The target is a bacterial nucleotidyltransferase.

Target sequence: MNMPYGLLERDLEHILAAVKSLPEISQLVLFGSRAKGNFKTGSDVDLAIKGAEVNYETALKLAEILNEEKPLPYFFDVVHYEGVTEPRLIEHIDRVGVVLYSKDALRK

Starting binder: SEEEKRRDQAEIVGFFTRLMKRYLSGLVSQGLISEETARGIFEEYLRKIGEALEEAPRMTLEEFWHRVRNIVKEMREVANALA

Predicted structure:
Amino acid sequence: MNMPYGLLERDLEHILAAVKSLPEISQLVLFGSRAKGNFKTGSDVDLAIKGAEVNYETALKLAEILNEEKPLPYFFDVVHYEGVTEPRLIEHIDRVGVVLYSKDALRK
Amino acid sequence: SEEEKRRDQAEIVGFFTRLMKRYLSGLVSQGLISEETARGIFEEYLRKIGEALEEAPRMTLEEFWHRVRNIVKEMREVANALA
């Protein structure tokens, strides 16, 4: 079974459902060790969200859904991409980030 | 409003406090650290979040979110090193 980034397909479906429940989110980007391919058992699922109306409150809501409402076997770290001021984190997300969801790409 | 900001700060603290508890409890249940060690780590990092909360009036909510997030990430690193 191919589990990209160490994520089960079922769990990816739950993540995407949570993201879609917050219509402000236009893009979901995986970063960190899972995006680089050097993760360990128990590594975070590091997620950046993008969108013109996205803010810390959006990030908090998504993190609550993923970490508390769904019984997923991961620890989710959610950041609001446009609010990141740390240059090294911005560079990392831009360099290794894997787009898991794009709102406009899914519309027909 | 200032009331909404204080409520949002409390929600951020509550969320990250629950994540700290969940992480440390998991290590204890796996026998990787003792309950005494977990309690010590929790108390230290809760104090650090309290210090960030005292500084919060001089921060935006975005800055406060990142500050607390980084405290919890540091806690996980320390707990892993002791496990």

All structures and binding effects described here are computed predictions, not measurements.

Q: The binder's Trp65, on helix 3, rests against the target's Tyr56, Ala59 and Val78. What does Trp65→Ile do?

A: Predicted affinity is lower than for the start, which remains the working design. The variant has no reliable modelled placement, but isoleucine may be too small to fill the ring's space.

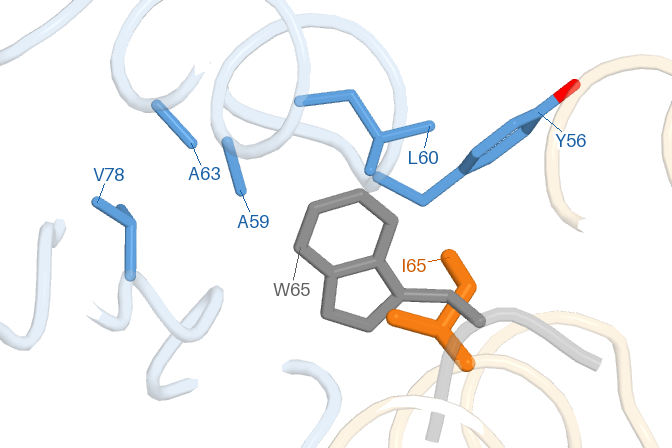
Trp65→Ile, with the old side chain in gray, the new one in orange, and target residues including Tyr56, Ala59 and Val78 in blue. Here and below, any dashes link polar atoms that lie close in one sampled model; some don't hold up in repeat predictions, and the text doesn't count them.

Q: Leu61, a turn earlier, also touches target Tyr56. How does Leu61→Pro fare?

A: This variant is expected to be a stronger binder and becomes the working design. Proline still touches Tyr56. Binder Arg18 gains a salt bridge to target Glu64, while binder Glu62 loses a hydrogen bond to Tyr56's backbone. These contacts don't clearly explain the gain.

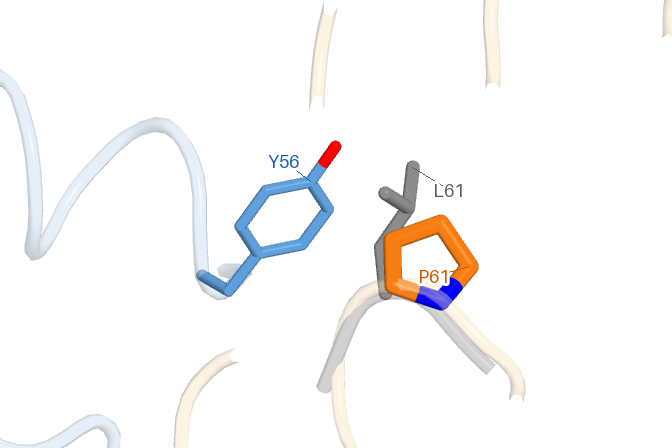
Leu61→Pro beside target Tyr56.

Q: Binder Glu62 lies against target Tyr56 and hydrogen-bonds to His80. What about Glu62→Ile?

A: Predicted affinity is far lower, and the binder's position becomes uncertain. Isoleucine's side chain cannot form hydrogen bonds, a likely cause.

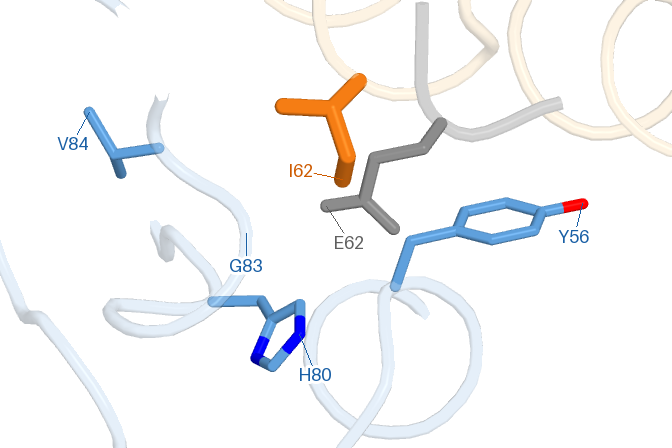
Glu62→Ile near target Tyr56 and His80.

Q: Asp8, on binder helix 1, touches and hydrogen-bonds to target Tyr56, close to the similarly charged Glu57. Arg76, on helix 3, forms a salt bridge with target Asp44. What happens with Asp8→Lys and Arg76→Lys together?

A: A much stronger binder is expected, and both mutations are kept. Lys8 forms a salt bridge with Glu57, while Lys76 keeps the Asp44 bridge and nestles against that residue. Relief of charge repulsion is a plausible reason, though neither mutation is tested alone.

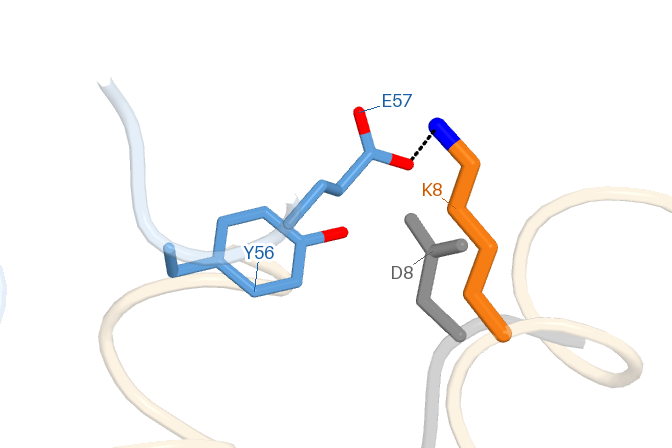
Asp8→Lys with target Tyr56 and Glu57.

Q: Binder Glu62 contacts target Tyr56 and His80, and binder Lys76 pairs with target Asp44. How do Glu62→Tyr and Lys76→Tyr compare?

A: The pair has far lower predicted affinity, and no dependable complex emerges. Both charged side chains give way to bulky neutral rings, so either mutation could be responsible.

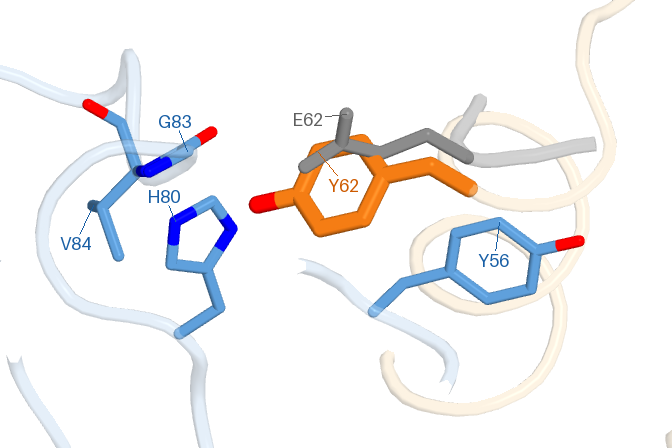
Glu62→Tyr laid onto the earlier design's pose, near target Tyr56 and His80.

Q: Arg22, on binder helix 1, hydrogen-bonds to the target backbone at Asn67 and Tyr74 and leans on Phe75. What does Arg22→Ser change?

A: It is expected to make a weaker binder. Serine still touches Phe75 but is probably too short to make those backbone bonds. Binder Phe15 also loses contact with Asn67, and binder Glu62 loses its bond to target His80.

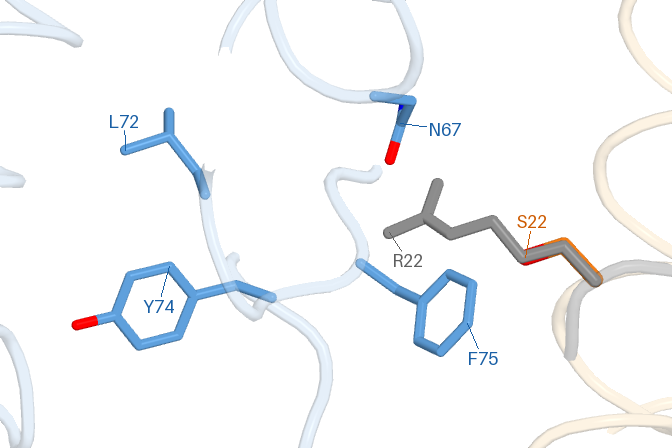
Arg22→Ser with target Asn67, Tyr74 and Phe75.

Q: Binder Arg22 has those same partners, while Arg69, on helix 3, forms a salt bridge with target Asp77 and touches Val79. What about Arg22→Val with Arg69→His?

A: Predicted affinity is much lower, and the binder cannot be placed with confidence. Losing both arginines' reach and charge may explain this, but their effects can't be separated here.

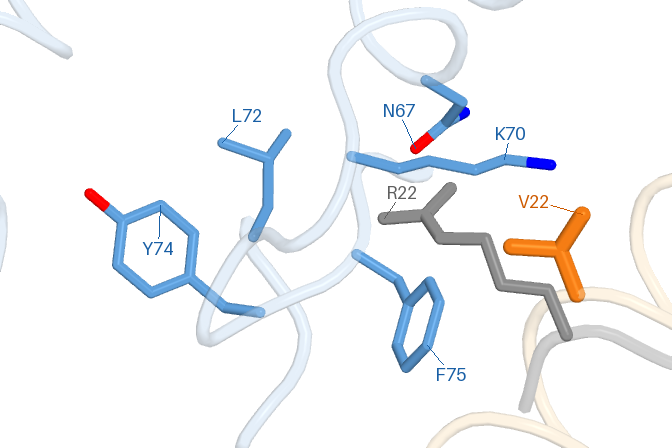
Arg22→Val near target Asn67, Tyr74 and Phe75.

Q: What if only binder Arg69, the partner of target Asp77 and Val79, changes, through Arg69→Asn?

A: A far weaker binder is expected. Asparagine only grazes Asp77, and binder Phe15 and Leu19 lose their respective contacts with target Asn67 and Phe75. The missing salt bridge is the likely cost.

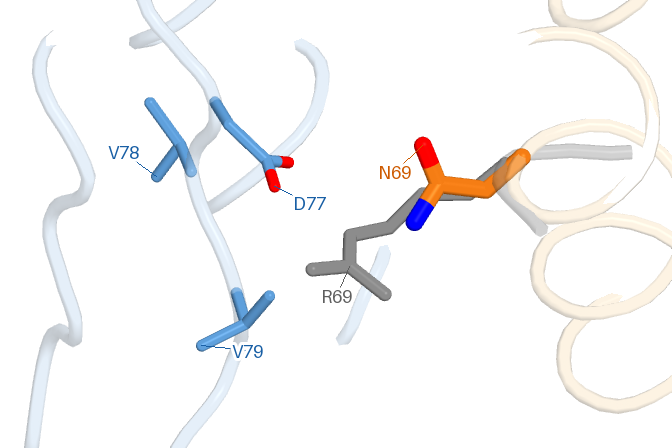
Arg69→Asn with target Asp77, Val78 and Val79.

Q: Leu19, on binder helix 1, sits against target Asn67 and Phe75. How does Leu19→Ile fare?

A: Predicted affinity is about the same, and leucine stays. Isoleucine touches the same two residues, suggesting that either branched hydrocarbon fits.

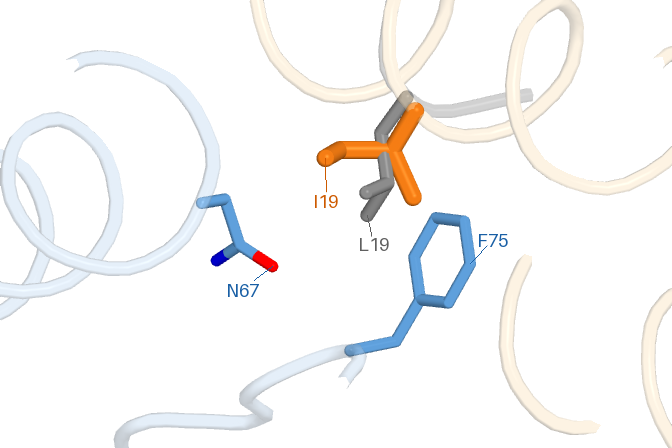
Leu19→Ile beside target Asn67 and Phe75.

Q: Binder Lys8 pairs with target Glu57, and binder Glu62 contacts target Tyr56 and His80. What comes of Lys8→Thr with Glu62→Phe?

A: The variant is expected to be a much weaker binder, and its modelled placement is unreliable. Neither mutation is isolated, but the result fits a pattern: every Glu62 replacement so far comes with a large predicted loss.

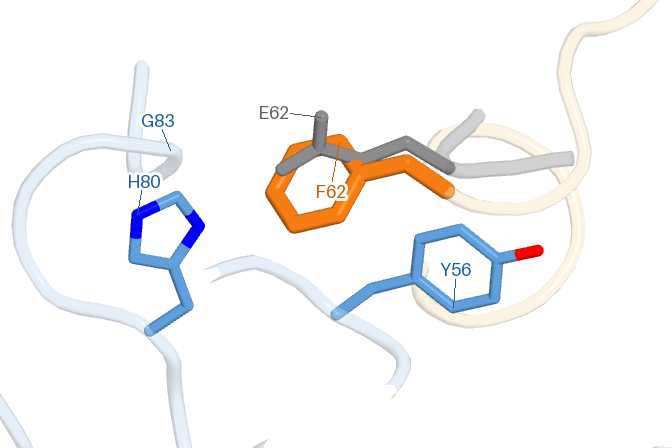
Glu62→Phe laid onto the earlier design's pose, with target Tyr56, His80 and Gly83.

Q: His66, on binder helix 3, just brushes target Gly83. What does His66→Leu do?

A: Predicted affinity is higher, so Leu66 joins the working design. It meets target Val79, plausibly a good hydrophobic match. Binder Trp65 trades its contact with target Tyr56 for a hydrogen bond to the Val78 backbone, and binder Lys8 now touches Tyr56.

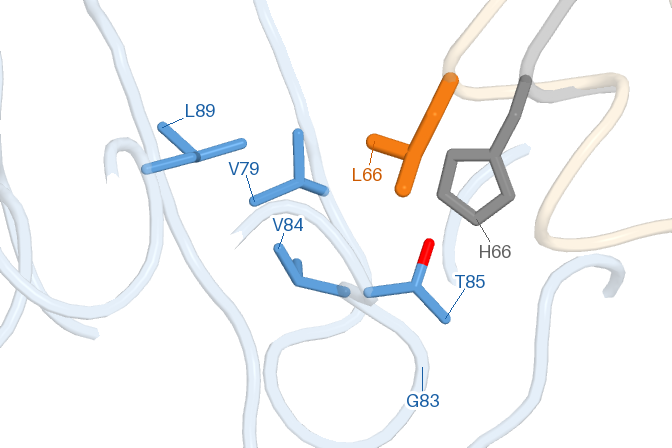
His66→Leu near target Val79, Gly83 and Val84.

Q: Binder Arg69 lies along target Asp77 and Val79, with a salt bridge to the former. What about Arg69→Tyr?

A: Predicted affinity is far lower. Tyrosine touches both residues but cannot form the salt bridge, and among other shifts, binder Trp65 loses its bond to target Val78. Together with the asparagine variant, this suggests that position 69 needs positive charge as well as bulk.

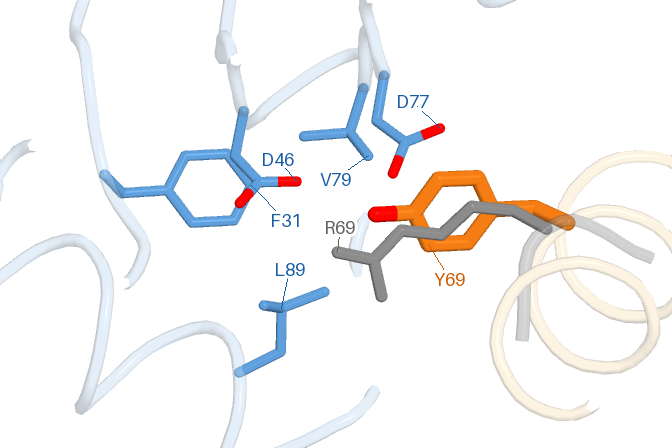
Arg69→Tyr with target Asp46, Asp77 and Val79.

Q: Tyr23, on binder helix 1, rests on target Phe75. How does Tyr23→Arg compare?

A: A much weaker binder is expected. Arginine still reaches Phe75, though binder Trp65 again loses its bond to target Val78. An aromatic ring may suit Phe75 better, but the contacts hardly explain so large a drop.

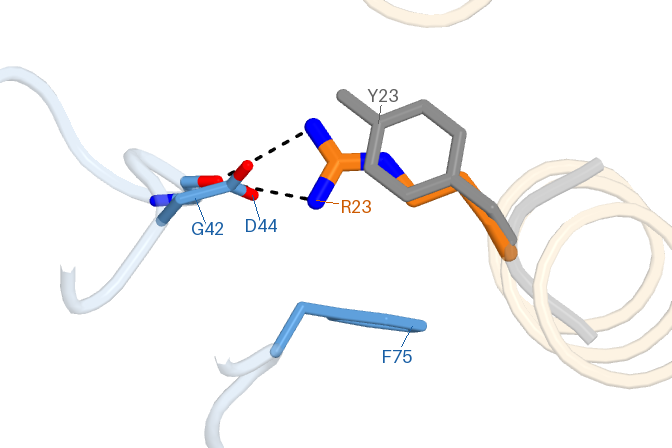
Tyr23→Arg near target Gly42, Asp44 and Phe75.

Q: In the working design's model, binder Lys8 lies against target Tyr56. What happens with Lys8→Val?

A: Predicted affinity is essentially unchanged, and lysine stays. Valine keeps the Tyr56 contact, while binder Ile12 loses its own. Positive charge therefore seems optional at position 8.

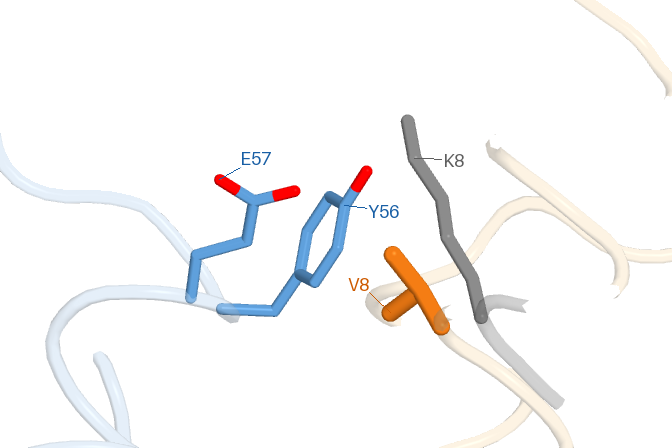
Lys8→Val beside target Tyr56 and Glu57.

Q: Binder Trp65 now touches target Ala59 and Leu60 and hydrogen-bonds to the Val78 backbone. What does Trp65→Tyr do?

A: The result is expected to be a stronger binder, and Tyr65 is carried forward. It keeps all three interactions and adds contact with target Tyr56. The smaller ring may fit this patch better while still offering a hydrogen-bond donor.

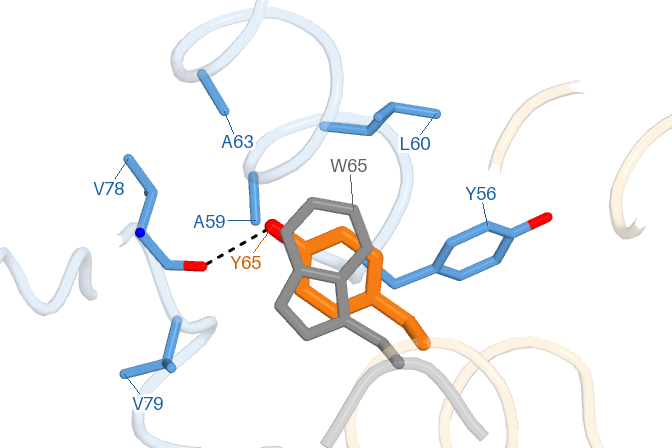
Trp65→Tyr with target Tyr56, Ala59, Leu60 and Val78.

Q: With binder Tyr65 contacting those four target residues, how does Tyr65→Asn fare?

A: Predicted affinity is lower. Asparagine retains only the Tyr56 contact, and binder Glu11 comes near the similarly charged target Glu57. Like isoleucine, asparagine probably cannot span the patch.

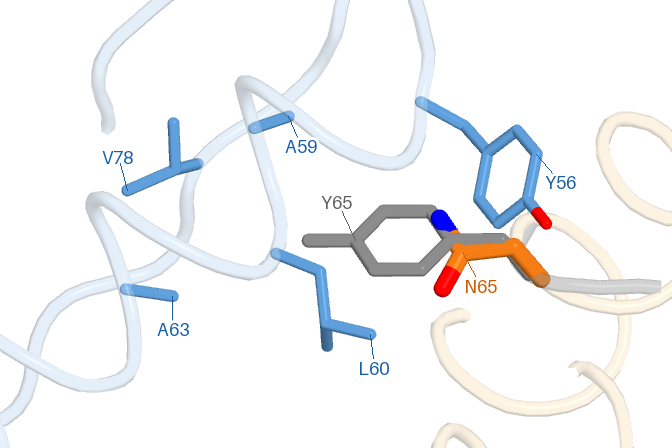
Tyr65→Asn with target Tyr56, Ala59, Leu60 and Val78.

Q: Binder Lys8 now touches target Glu57 and forms a salt bridge with it, while Arg18, also on helix 1, bridges to target Glu64 and Glu68. What about Lys8→Leu with Arg18→Val?

A: This variant has much lower predicted affinity. Leu8 touches target Tyr56 and Glu57, Val18 finds no lasting partner, and binder Phe15, Arg22 and Lys76 each lose a contact. Since position 8 tolerates valine, losing Arg18's salt bridges is the likelier cause, though that mutation is never tested alone.

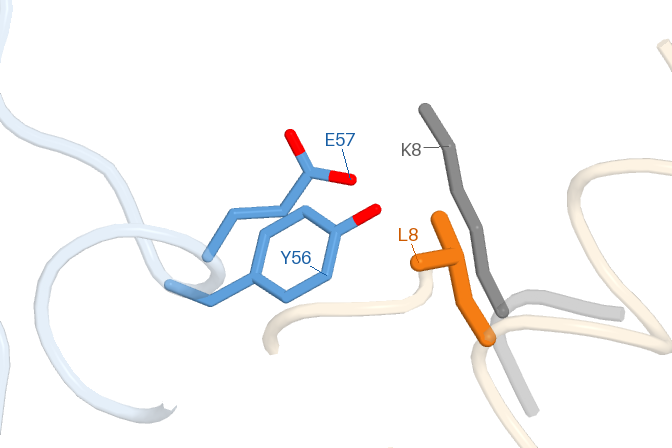
Lys8→Leu beside target Tyr56 and Glu57.

The best design overall carries Asp8→Lys, Leu61→Pro, Trp65→Tyr, His66→Leu and Arg76→Lys, and is expected to be a far stronger binder than the start.

Final binder: SEEEKRRKQAEIVGFFTRLMKRYLSGLVSQGLISEETARGIFEEYLRKIGEALEEAPRMTPEEFYLRVRNIVKEMKEVANALA

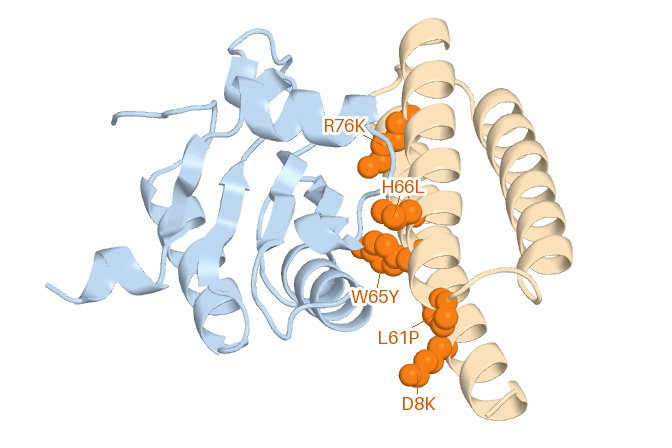
The final complex, with the target in pale blue, the binder in pale orange, and side chains that differ from the start as orange spheres.

The predictions favor a binder that meets this target's acidic patches with positive charge. Binder Arg69 against target Asp77 has the clearest support. Binder Arg18 pairs with target Glu64 and Glu68, binder Lys76 with target Asp44, and binder Lys73, never varied, with target Asp44, Asp46 and Asp77. At binder position 8, lysine or valine serves, and a negative charge near target Glu57 is probably best avoided.

They also favor aromatic packing and well-placed hydrogen bonds. Tyrosine at binder position 65 covers target Tyr56, Ala59 and Leu60 while bonding to the Val78 backbone. Binder Tyr23, with leucine or isoleucine at 19, covers target Phe75. Binder Glu62 bonds to target His80, and the long binder Arg22 reaches the target backbone at Asn67. The binder's Pro61 and Leu66 are favored too, for less certain reasons.

The changes to avoid, by these predictions, are short side chains at binder positions 22 and 65, arginine at 23, hydrophobic or aromatic replacements for Glu62, and a neutral residue in place of Arg69.